Side-chain preferences of an antibody Fv against a DUF6572 domain

A tyrosine at the end of a helix distinguishes this site on the DUF6572 domain-containing protein of Niveibacterium umoris. Acidic residues precede it and leucines lie nearby, so a binder meets charged and hydrophobic surfaces side by side. All structures and outcomes here come from computation, not from experiment.

Target sequence: GIMKNRCGIRHPDVVDLVTNGDDAFRLVLVEEQELTDDDALELQQKLNNYLGFALDGPLLERYPEASGKQACIRVDLYVQPSPFILEFLRQYAKAIDEYGVSFELSVNGRELEYPA

Starting Fv: VH: QVQLVQSGAEVKKPGSSVKVSCKASGGTSGNPMRGWVRQAPGQGLEWVGSVVLLYDKPNYARKFQGRVTITADKSSNIAYMELTSLRFEDTAVYYCARLVLSNSGSGSLGPGTFMDVWGQGTTVTVSS VL: QSALTQPPSASGSPGQSVTISCTGTYNDVESLEAVSWYQQHAGKVPKLMIFETKRASSGVPDRFSGSKSGNTASLTVSGLQAEDEADYYCSSHNVFQRKHVFGGGTKLTVL

In silico complex, binder last:
């Protein structure tokens, strides 16, 4: 049928959703399917594309309204991922903080906290 | 088309400080990161540190932590590297470079970094 | 002592192929995933030739290629020309690694 949604880790070159909040400009990865250990490489590739978008300058070229705002990569998962995926995301959050980009994660609408 | 132009050569005494500037010109959108690399006479390349211009967020090689400060002024598109408590072995050419990301994922957990545009270098000589 | 090991020298005659290796230490095996190669002629600034296995730009001759197998990355220069005589450095870093490292360099001589 007609594809209505081109988001998730199977579309690594797509920023699924962009939101302009008062506190941050967010690049949002939306994944509706359960992420298992086998999905780690595709997840990594998509998140790396998000980071490149945020750091190499195309963010402000395409979204000038992000100027002066905190850049944030956000992952919205519908389904609880495997523990391996959660640990990968924790390490990813720590790494991108070193480059001035914040990280957010939700699972089934519930926000998860990652210590610095 | 993007060019990185560095400040001129410096001669310094041991124990003093040097601050090298690196200005980008010729591009319409600034690349957000700068790397600093040094090369002592007859020696190889050595990483010093980096800064994310957009966020003025530095990262330093462990060897230089405590002696180096890397900053950025995104409005003027200038990065700076200051090295304090200079020693004779700090004599080197100091390069700035545009540091960019690559997403080549043969098992790597994150994007690689590489330096595609280099400044002309700034010779710092530490001499008594 | 560099965390990336390169041979200190390599040589070839015009028209031959030369391969320069870059090997990570066992403690830094994961860091070799993001290798780039730089050419430096005597007295000149370094120039990016290869990131991972790809030429940095169309201005880099297609006789330069990169590859990786296990903990070793390789730069191959085919159809060697006199202008290829230079020092070559590998470098490795990705954003998940605190350490950004260079190899010790390889002096390539064209005979």
């Amino acid at each position: 049928g007609i594809m209505k949604n081109r988001c998730g880790i199977r579309h690594p070159d797509v920023v699924d959703l962009v939101t302009n909040g008062d506190d941050a400009f967010r690049l949002v990865l939306v994944e509706e399917q359960e992420l298992t250990d086998d999905d780690a490489l595709e997840l990594q590739q998509k998140l790396n594309n998000y980071l490149g978008f945020a750091l190499d300058g195309p963010l402000l070229e395409r979204y000038p309204e992000a100027s002066g705002k905190q850049a944030c990569i956000r992952v919205d998962l519908y389904v609880q991922p495997s523990p391996f995926i959660l640990e990968f995301l924790r390490q990813y959050a720590k790494a991108i903080d070193e480059y001035g980009v914040s990280f957010e994660l939700s699972v089934n609408g519930r926000e998860l906290e990652y210590p610095a | 088309q993007v060019q990185l132009v560095q400040s001129g050569a410096e001669v310094k005494k041991p124990g003093s400080s040097v601050k090298v500037s690196c200005k980008a010109s010729g591009g319409t959108s600034g690349n957000p990161m700068r790397g600093w690399v040094r090369q002592a006479p007859g020696q190889g390349l050595e990483w010093v540190g980096s800064v994310v211009l957009l966020y003025d967020k530095p990262n330093y090689a462990r060897k230089f932590q405590g002696r180096v400060t890397i900053t950025a002024d995104k409005s003027s598109n200038i990065a700076y590297m200051e090295l304090t408590s200079l020693r004779f072995e700090d004599t080197a050419v100091y390069y700035c470079a545009r540091l960019v990301l690559s997403n080549s994922g043969s098992g790597s957990l994150g994007p690689g970094t590489f330096m595609d545009v280099w400044g002309q270098g700034t010779t710092v000589t530490v001499s008594s | 002592q560099s965390a990336l090991t390169q041979p200190p020298s390599a040589s070839g005659s015009p028209g031959q192929s030369v391969t320069i290796s870059c090997t990570g230490t066992y403690n830094d095996v994961e860091s070799l995933e993001a290798v780039s190669w730089y050419q430096q002629h005597a007295g000149k600034v370094p120039k990016l030739m290869i990131f991972e296995t790809k030429r940095a730009s169309s201005g880099v001759p297609d006789r330069f290629s990169g590859s990786k197998s296990g903990n070793t990355a390789s730069l191959t220069v085919s159809g060697l020309q006199a202008e290829d005589e230079a020092d070559y450095y590998c470098s490795s870093h990705n954003v998940f690694q605190r350490k950004h490292v260079f190899g010790g360099g390889t002096k390539l001589t064209v005979l």

Binder residues carry the prefix H: or L: for the heavy or light chain, and target residues carry none. Numbering is sequential along each chain. Initially, H:Met33, H:Val52, H:Lys57 and L:Val95 gather around the target's Tyr99, while H:Pro32, H:Tyr55 and H:Leu101 cover Leu55. Each trial mutates the parent, the best design so far, and is compared with it.

The first trial changes L:histidine 93 to leucine and L:arginine 98 to leucine, and is predicted to come out behind the parent. In CDR-L3, the histidine grazes Tyr99 and the arginine forms a salt bridge with Glu98. Leucine cannot pair with a carboxylate, which may explain the loss, but the variant has no reliable pose and the mutations cannot be separated.

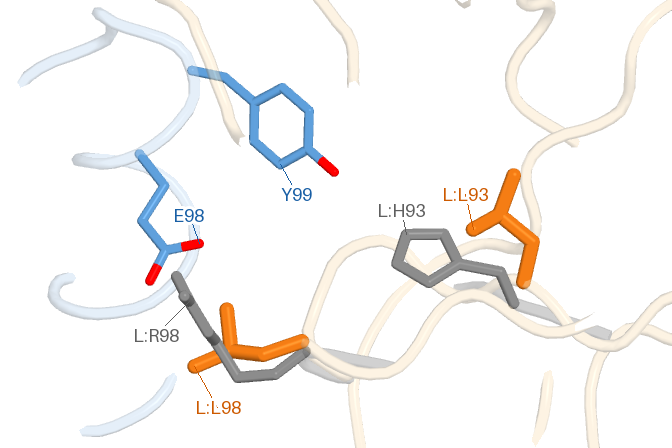
L:arginine 98 to leucine and L:histidine 93 to leucine beside Glu98 and Tyr99, with old side chains gray, new ones orange and target residues blue. The close-ups each come from a single predicted structure, whose polar contacts are dashed; the text counts only contacts that most of the models share.

With H:tyrosine 55 to threonine, predicted binding worsens. This CDR-H2 tyrosine lies against Leu55, Ala71 and Gly100, spanning a helix, a strand and a loop. The variant's placement is uncertain, but threonine is probably too short to cover that surface.

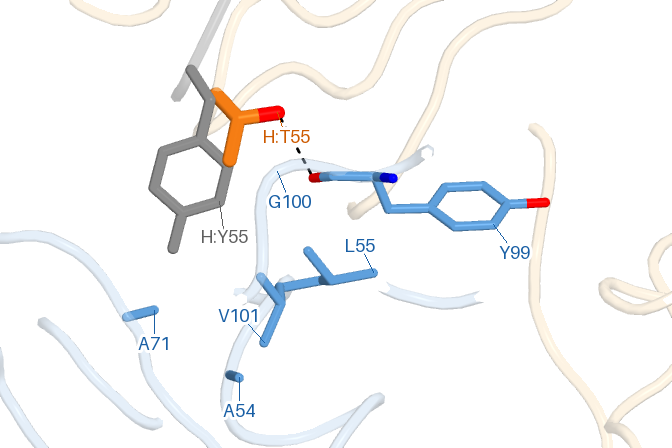
H:tyrosine 55 to threonine near Leu55, Ala71 and Gly100.

Under H:tyrosine 55 to proline, the modelled interface becomes far weaker. The same ring contacts are at stake, and again no dependable pose emerges. Proline also restricts the backbone, so it may distort the loop as well as removing the aromatic surface.

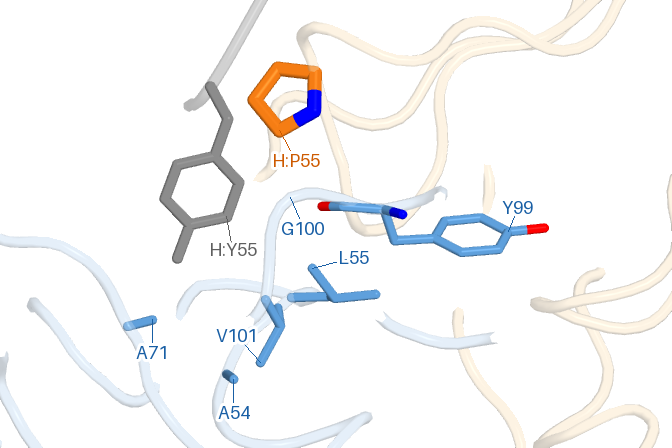
H:tyrosine 55 to proline, overlaid on the parent's pose, near Leu55, Ala71 and Gly100.

The variant combining H:valine 52 to tryptophan with H:leucine 101 to tryptophan is predicted to bind much worse. The valine rests against Tyr99, while the CDR-H3 leucine meets Leu51, Leu55 and Asp56, hydrogen bonding to the last through its backbone. Either indole might crowd these positions, though the model cannot place the variant securely.

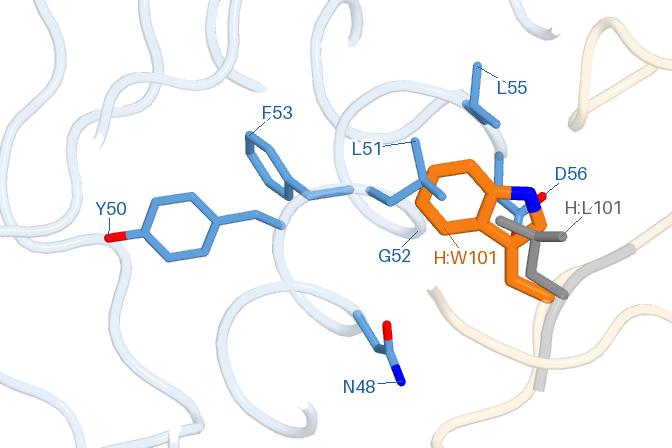
H:leucine 101 to tryptophan, overlaid on the parent's pose, near Leu51, Leu55 and Asp56.

Changing H:tyrosine 55 to serine and L:histidine 93 to leucine should leave the design far behind the parent. The pose is unresolved. Serine is unlikely to replace the ring over Leu55 and Ala71, consistent with the threonine and proline results, but losing the histidine beside Tyr99 may also contribute.

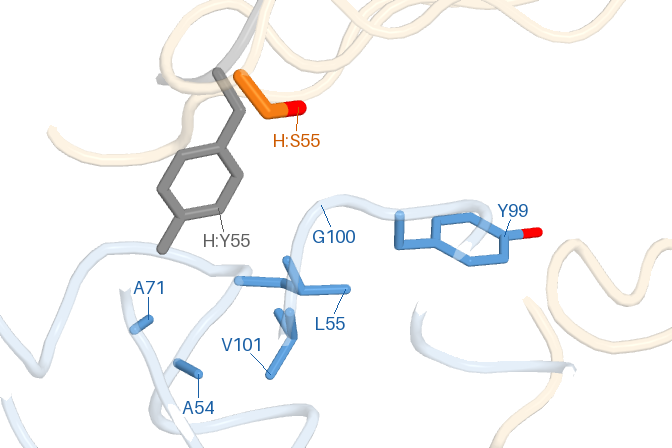
H:tyrosine 55 to serine, overlaid on the parent's pose, near Leu55, Ala71 and Gly100.

For H:valine 52 to isoleucine with L:phenylalanine 96 to tryptophan, the computed verdict is much poorer binding. The original residues contact Tyr99 and the Tyr92–Ala95 surface, respectively. Both mutations add bulk, suggesting limited room at one position or both, although there is no trustworthy pose to confirm this.

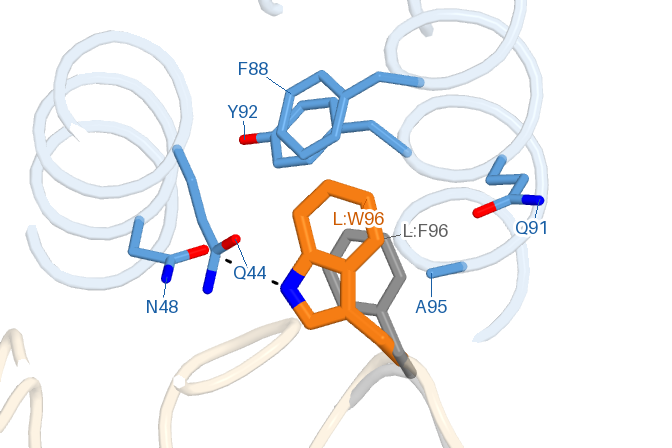
L:phenylalanine 96 to tryptophan near Gln91, Tyr92 and Ala95.

Under L:phenylalanine 96 to arginine, the predicted interface becomes stronger. The arginine gives up the ring's contact with Tyr92 and only brushes Gln91 and Ala95, so its own contacts do not explain the gain. Elsewhere, H:Lys57 gains a salt bridge with Asp97, H:Asn59 reaches Glu98 and H:Leu101 reaches Tyr99, while L:Val95 leaves Leu51 and L:Arg98 loses its bridge to Glu98. Removing the ring may let the Fv settle more favorably. This variant becomes the parent.

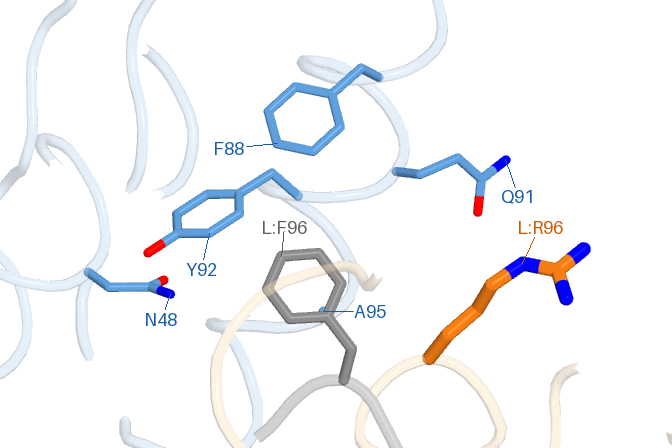
L:phenylalanine 96 to arginine near Gln91, Tyr92 and Ala95.

The variant with L:valine 95 to serine and L:arginine 98 to lysine is expected to bind better. Serine retains the valine's contacts with Ala95 and Tyr99. Lysine keeps the salt bridge that the arginine now makes with Asp97, and the contact with Glu98, but drops a hydrogen bond to the Lys94 backbone. L:Arg96 settles against Gln91 and Ala95, and H:Lys57 loses its salt bridge. Smaller polar residues may fit this helix more closely, though neither mutation can take sole credit. Both are carried forward.

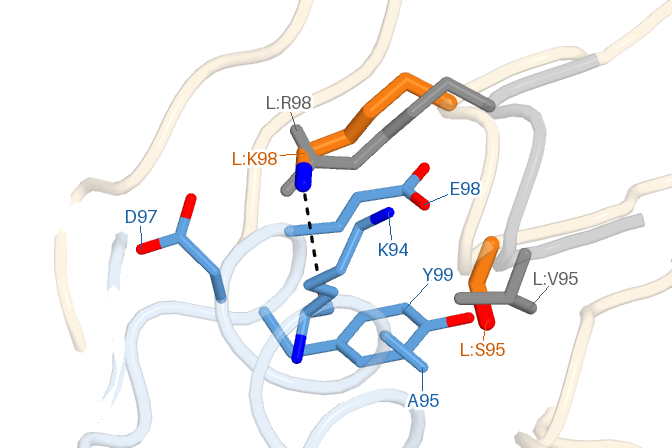
L:valine 95 to serine and L:arginine 98 to lysine beside Ala95, Asp97, Glu98 and Tyr99.

A trial of H:methionine 33 to glycine with H:lysine 57 to tyrosine is predicted to fall far behind the parent. The CDR-H1 methionine links Leu55 and Tyr99, while the lysine lies along Tyr99 and Gly100 and hydrogen bonds to the Asp97 backbone. No convincing pose results. Glycine could leave a cavity, and tyrosine removes a positive charge beside acidic residues, so either could be responsible.

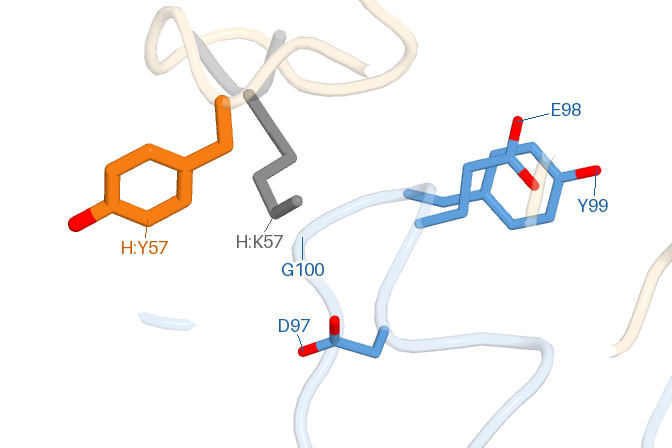
H:lysine 57 to tyrosine, overlaid on the parent's pose, near Asp97, Tyr99 and Gly100.

With H:proline 32 to serine and H:leucine 54 to isoleucine, computed binding improves. Serine replaces the proline's nonpolar contact with Leu55 by a hydrogen bond to that residue's backbone, and isoleucine keeps the contact with Leu60. L:Arg96 gains a hydrogen bond to Gln91, whereas H:Lys57 loses its bond to Asp97 and H:Pro111 leaves Asn48. The new hydrogen bonds plausibly help, but neither mutation is tested alone. The pair enters the parent.

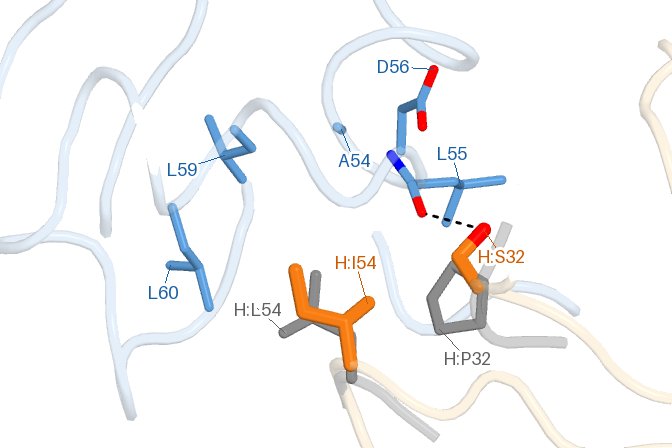
H:leucine 54 to isoleucine and H:proline 32 to serine near Leu55 and Leu60.

Under H:glycine 105 to proline and L:arginine 96 to asparagine, the modelled interface is neither stronger nor weaker. Proline turns a glancing contact with Gln44 and Gln45 into a closer one, and backbone bonding to Gln44 shifts from H:Ser108 to H:Ser106 and H:Gly107. Asparagine hydrogen bonds to both the side chain and backbone of Gln91 and still touches Ala95. Polarity may therefore matter more than charge at L:96, unless the mutations offset each other. The parent is retained.

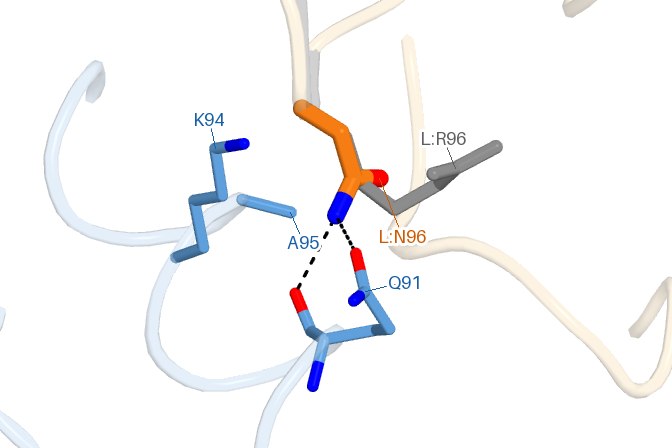
L:arginine 96 to asparagine beside Gln91, Lys94 and Ala95.

The variant with H:asparagine 31 to serine and H:asparagine 103 to arginine is predicted to bind about as well as the parent. Serine skims Leu55 and Asp56, where asparagine had no steady contact. Arginine replaces slight contacts with Gln45 and Asn48 by lying over Gly52, forming a salt bridge with Asp56 and bonding to Asn48 through its backbone. H:Ser32 adds a main-chain bond with Leu55. These additions bring no clear gain, and neither mutation is kept.

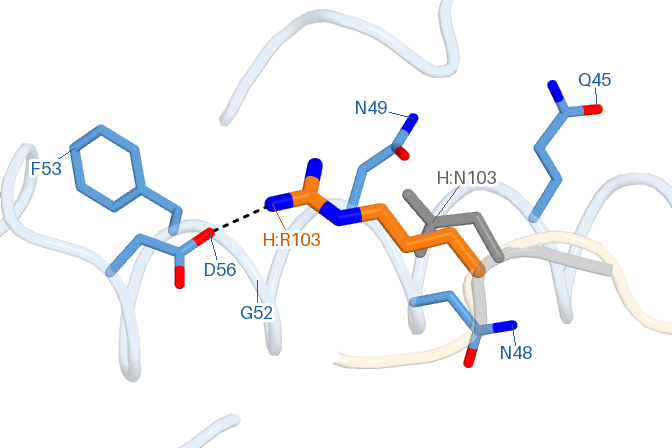
H:asparagine 103 to arginine near Asn48, Gly52 and Asp56.

Tested alone, H:asparagine 103 to arginine should come out level with the parent. It again reaches Gly52 and pairs with Asp56. The cost of desolvating the charges and ordering a long side chain may cancel the benefit of the bridge. The parent stands.

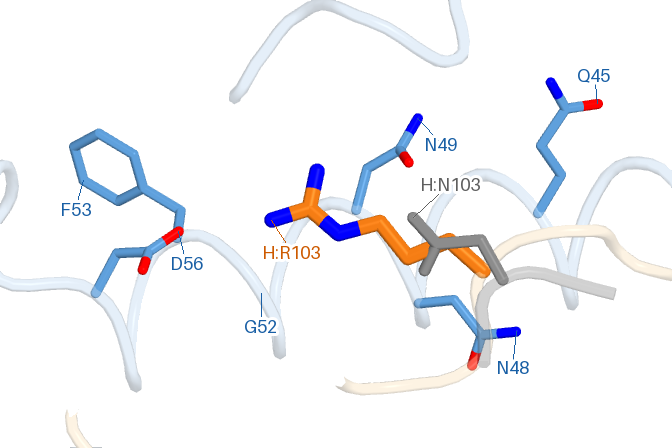
H:asparagine 103 to arginine alone, near Gly52 and Asp56.

For H:asparagine 31 to serine with H:glycine 110 to isoleucine, predicted binding holds steady. The serine again skims Leu55 and Asp56. Isoleucine reaches Phe88 and Gln91, where glycine only grazed Gln44 and Ala95, and H:Leu109 gains contact with Leu41 and Gln44. However, H:Pro111 loses its backbone bond to Tyr99, and L:Ser95 trades its bond to the Ala95 backbone for one to Tyr99. Gains and losses appear to balance, and the parent is unchanged.

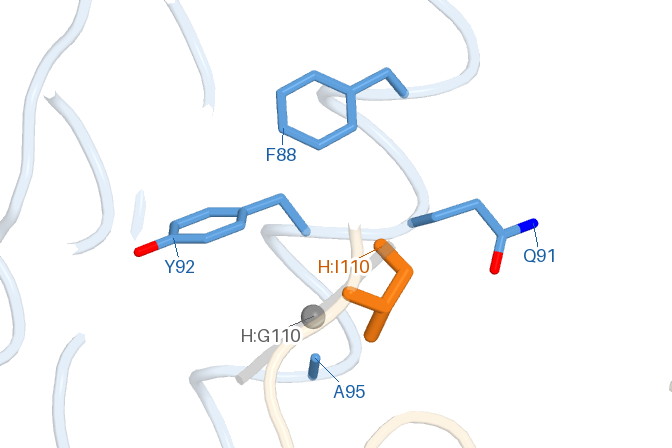
H:glycine 110 to isoleucine near Phe88, Gln91 and Tyr92.

The best design overall thus carries H:Ser32, H:Ile54, L:Ser95, L:Arg96 and L:Lys98. Its interface is modelled with confidence, and it is predicted to bind far better than the starting Fv.

Final Fv: VH: QVQLVQSGAEVKKPGSSVKVSCKASGGTSGNSMRGWVRQAPGQGLEWVGSVVLIYDKPNYARKFQGRVTITADKSSNIAYMELTSLRFEDTAVYYCARLVLSNSGSGSLGPGTFMDVWGQGTTVTVSS VL: QSALTQPPSASGSPGQSVTISCTGTYNDVESLEAVSWYQQHAGKVPKLMIFETKRASSGVPDRFSGSKSGNTASLTVSGLQAEDEADYYCSSHNSRQKKHVFGGGTKLTVL

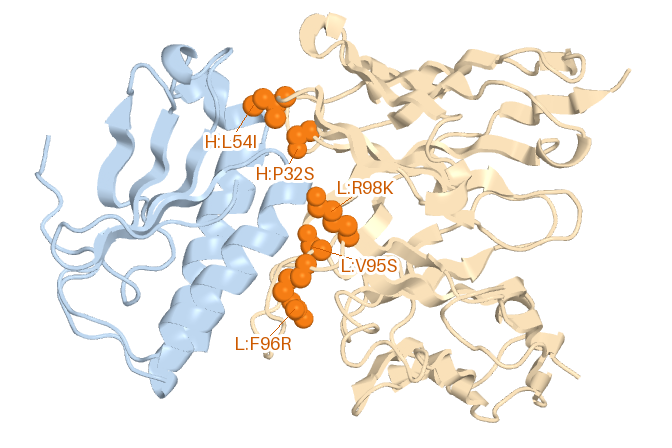
The final complex, with the target pale blue, the binder pale orange and side chains that differ from the start as orange spheres.

The predictions favor a hydrophobic center over Leu51, Leu55 and Tyr99, supplied by H:Met33, H:Val52 and H:Leu101, with an aliphatic residue at H:54 against Leu60. Tyrosine is preferred at H:55, where it covers Leu55 and Ala71 and, in the final model, hydrogen bonds to the Ala54 backbone. Around this center they favor polar partners: serine at H:32 for the Leu55 backbone, L:His93 and L:Ser95 for Glu98, a hydrogen-bonding side chain at L:96 for Gln91, and a positive charge at L:98 for Asp97. They disfavor small residues or proline at H:55. On the weaker evidence of paired mutations, they also disfavor enlarging the central aliphatic residues, placing tryptophan at L:96, and removing H:Met33, H:Lys57 or the polar residues facing Glu98. Extra contacts toward Gln45, Asp56 or Phe88 are tolerated but bring no predicted advantage.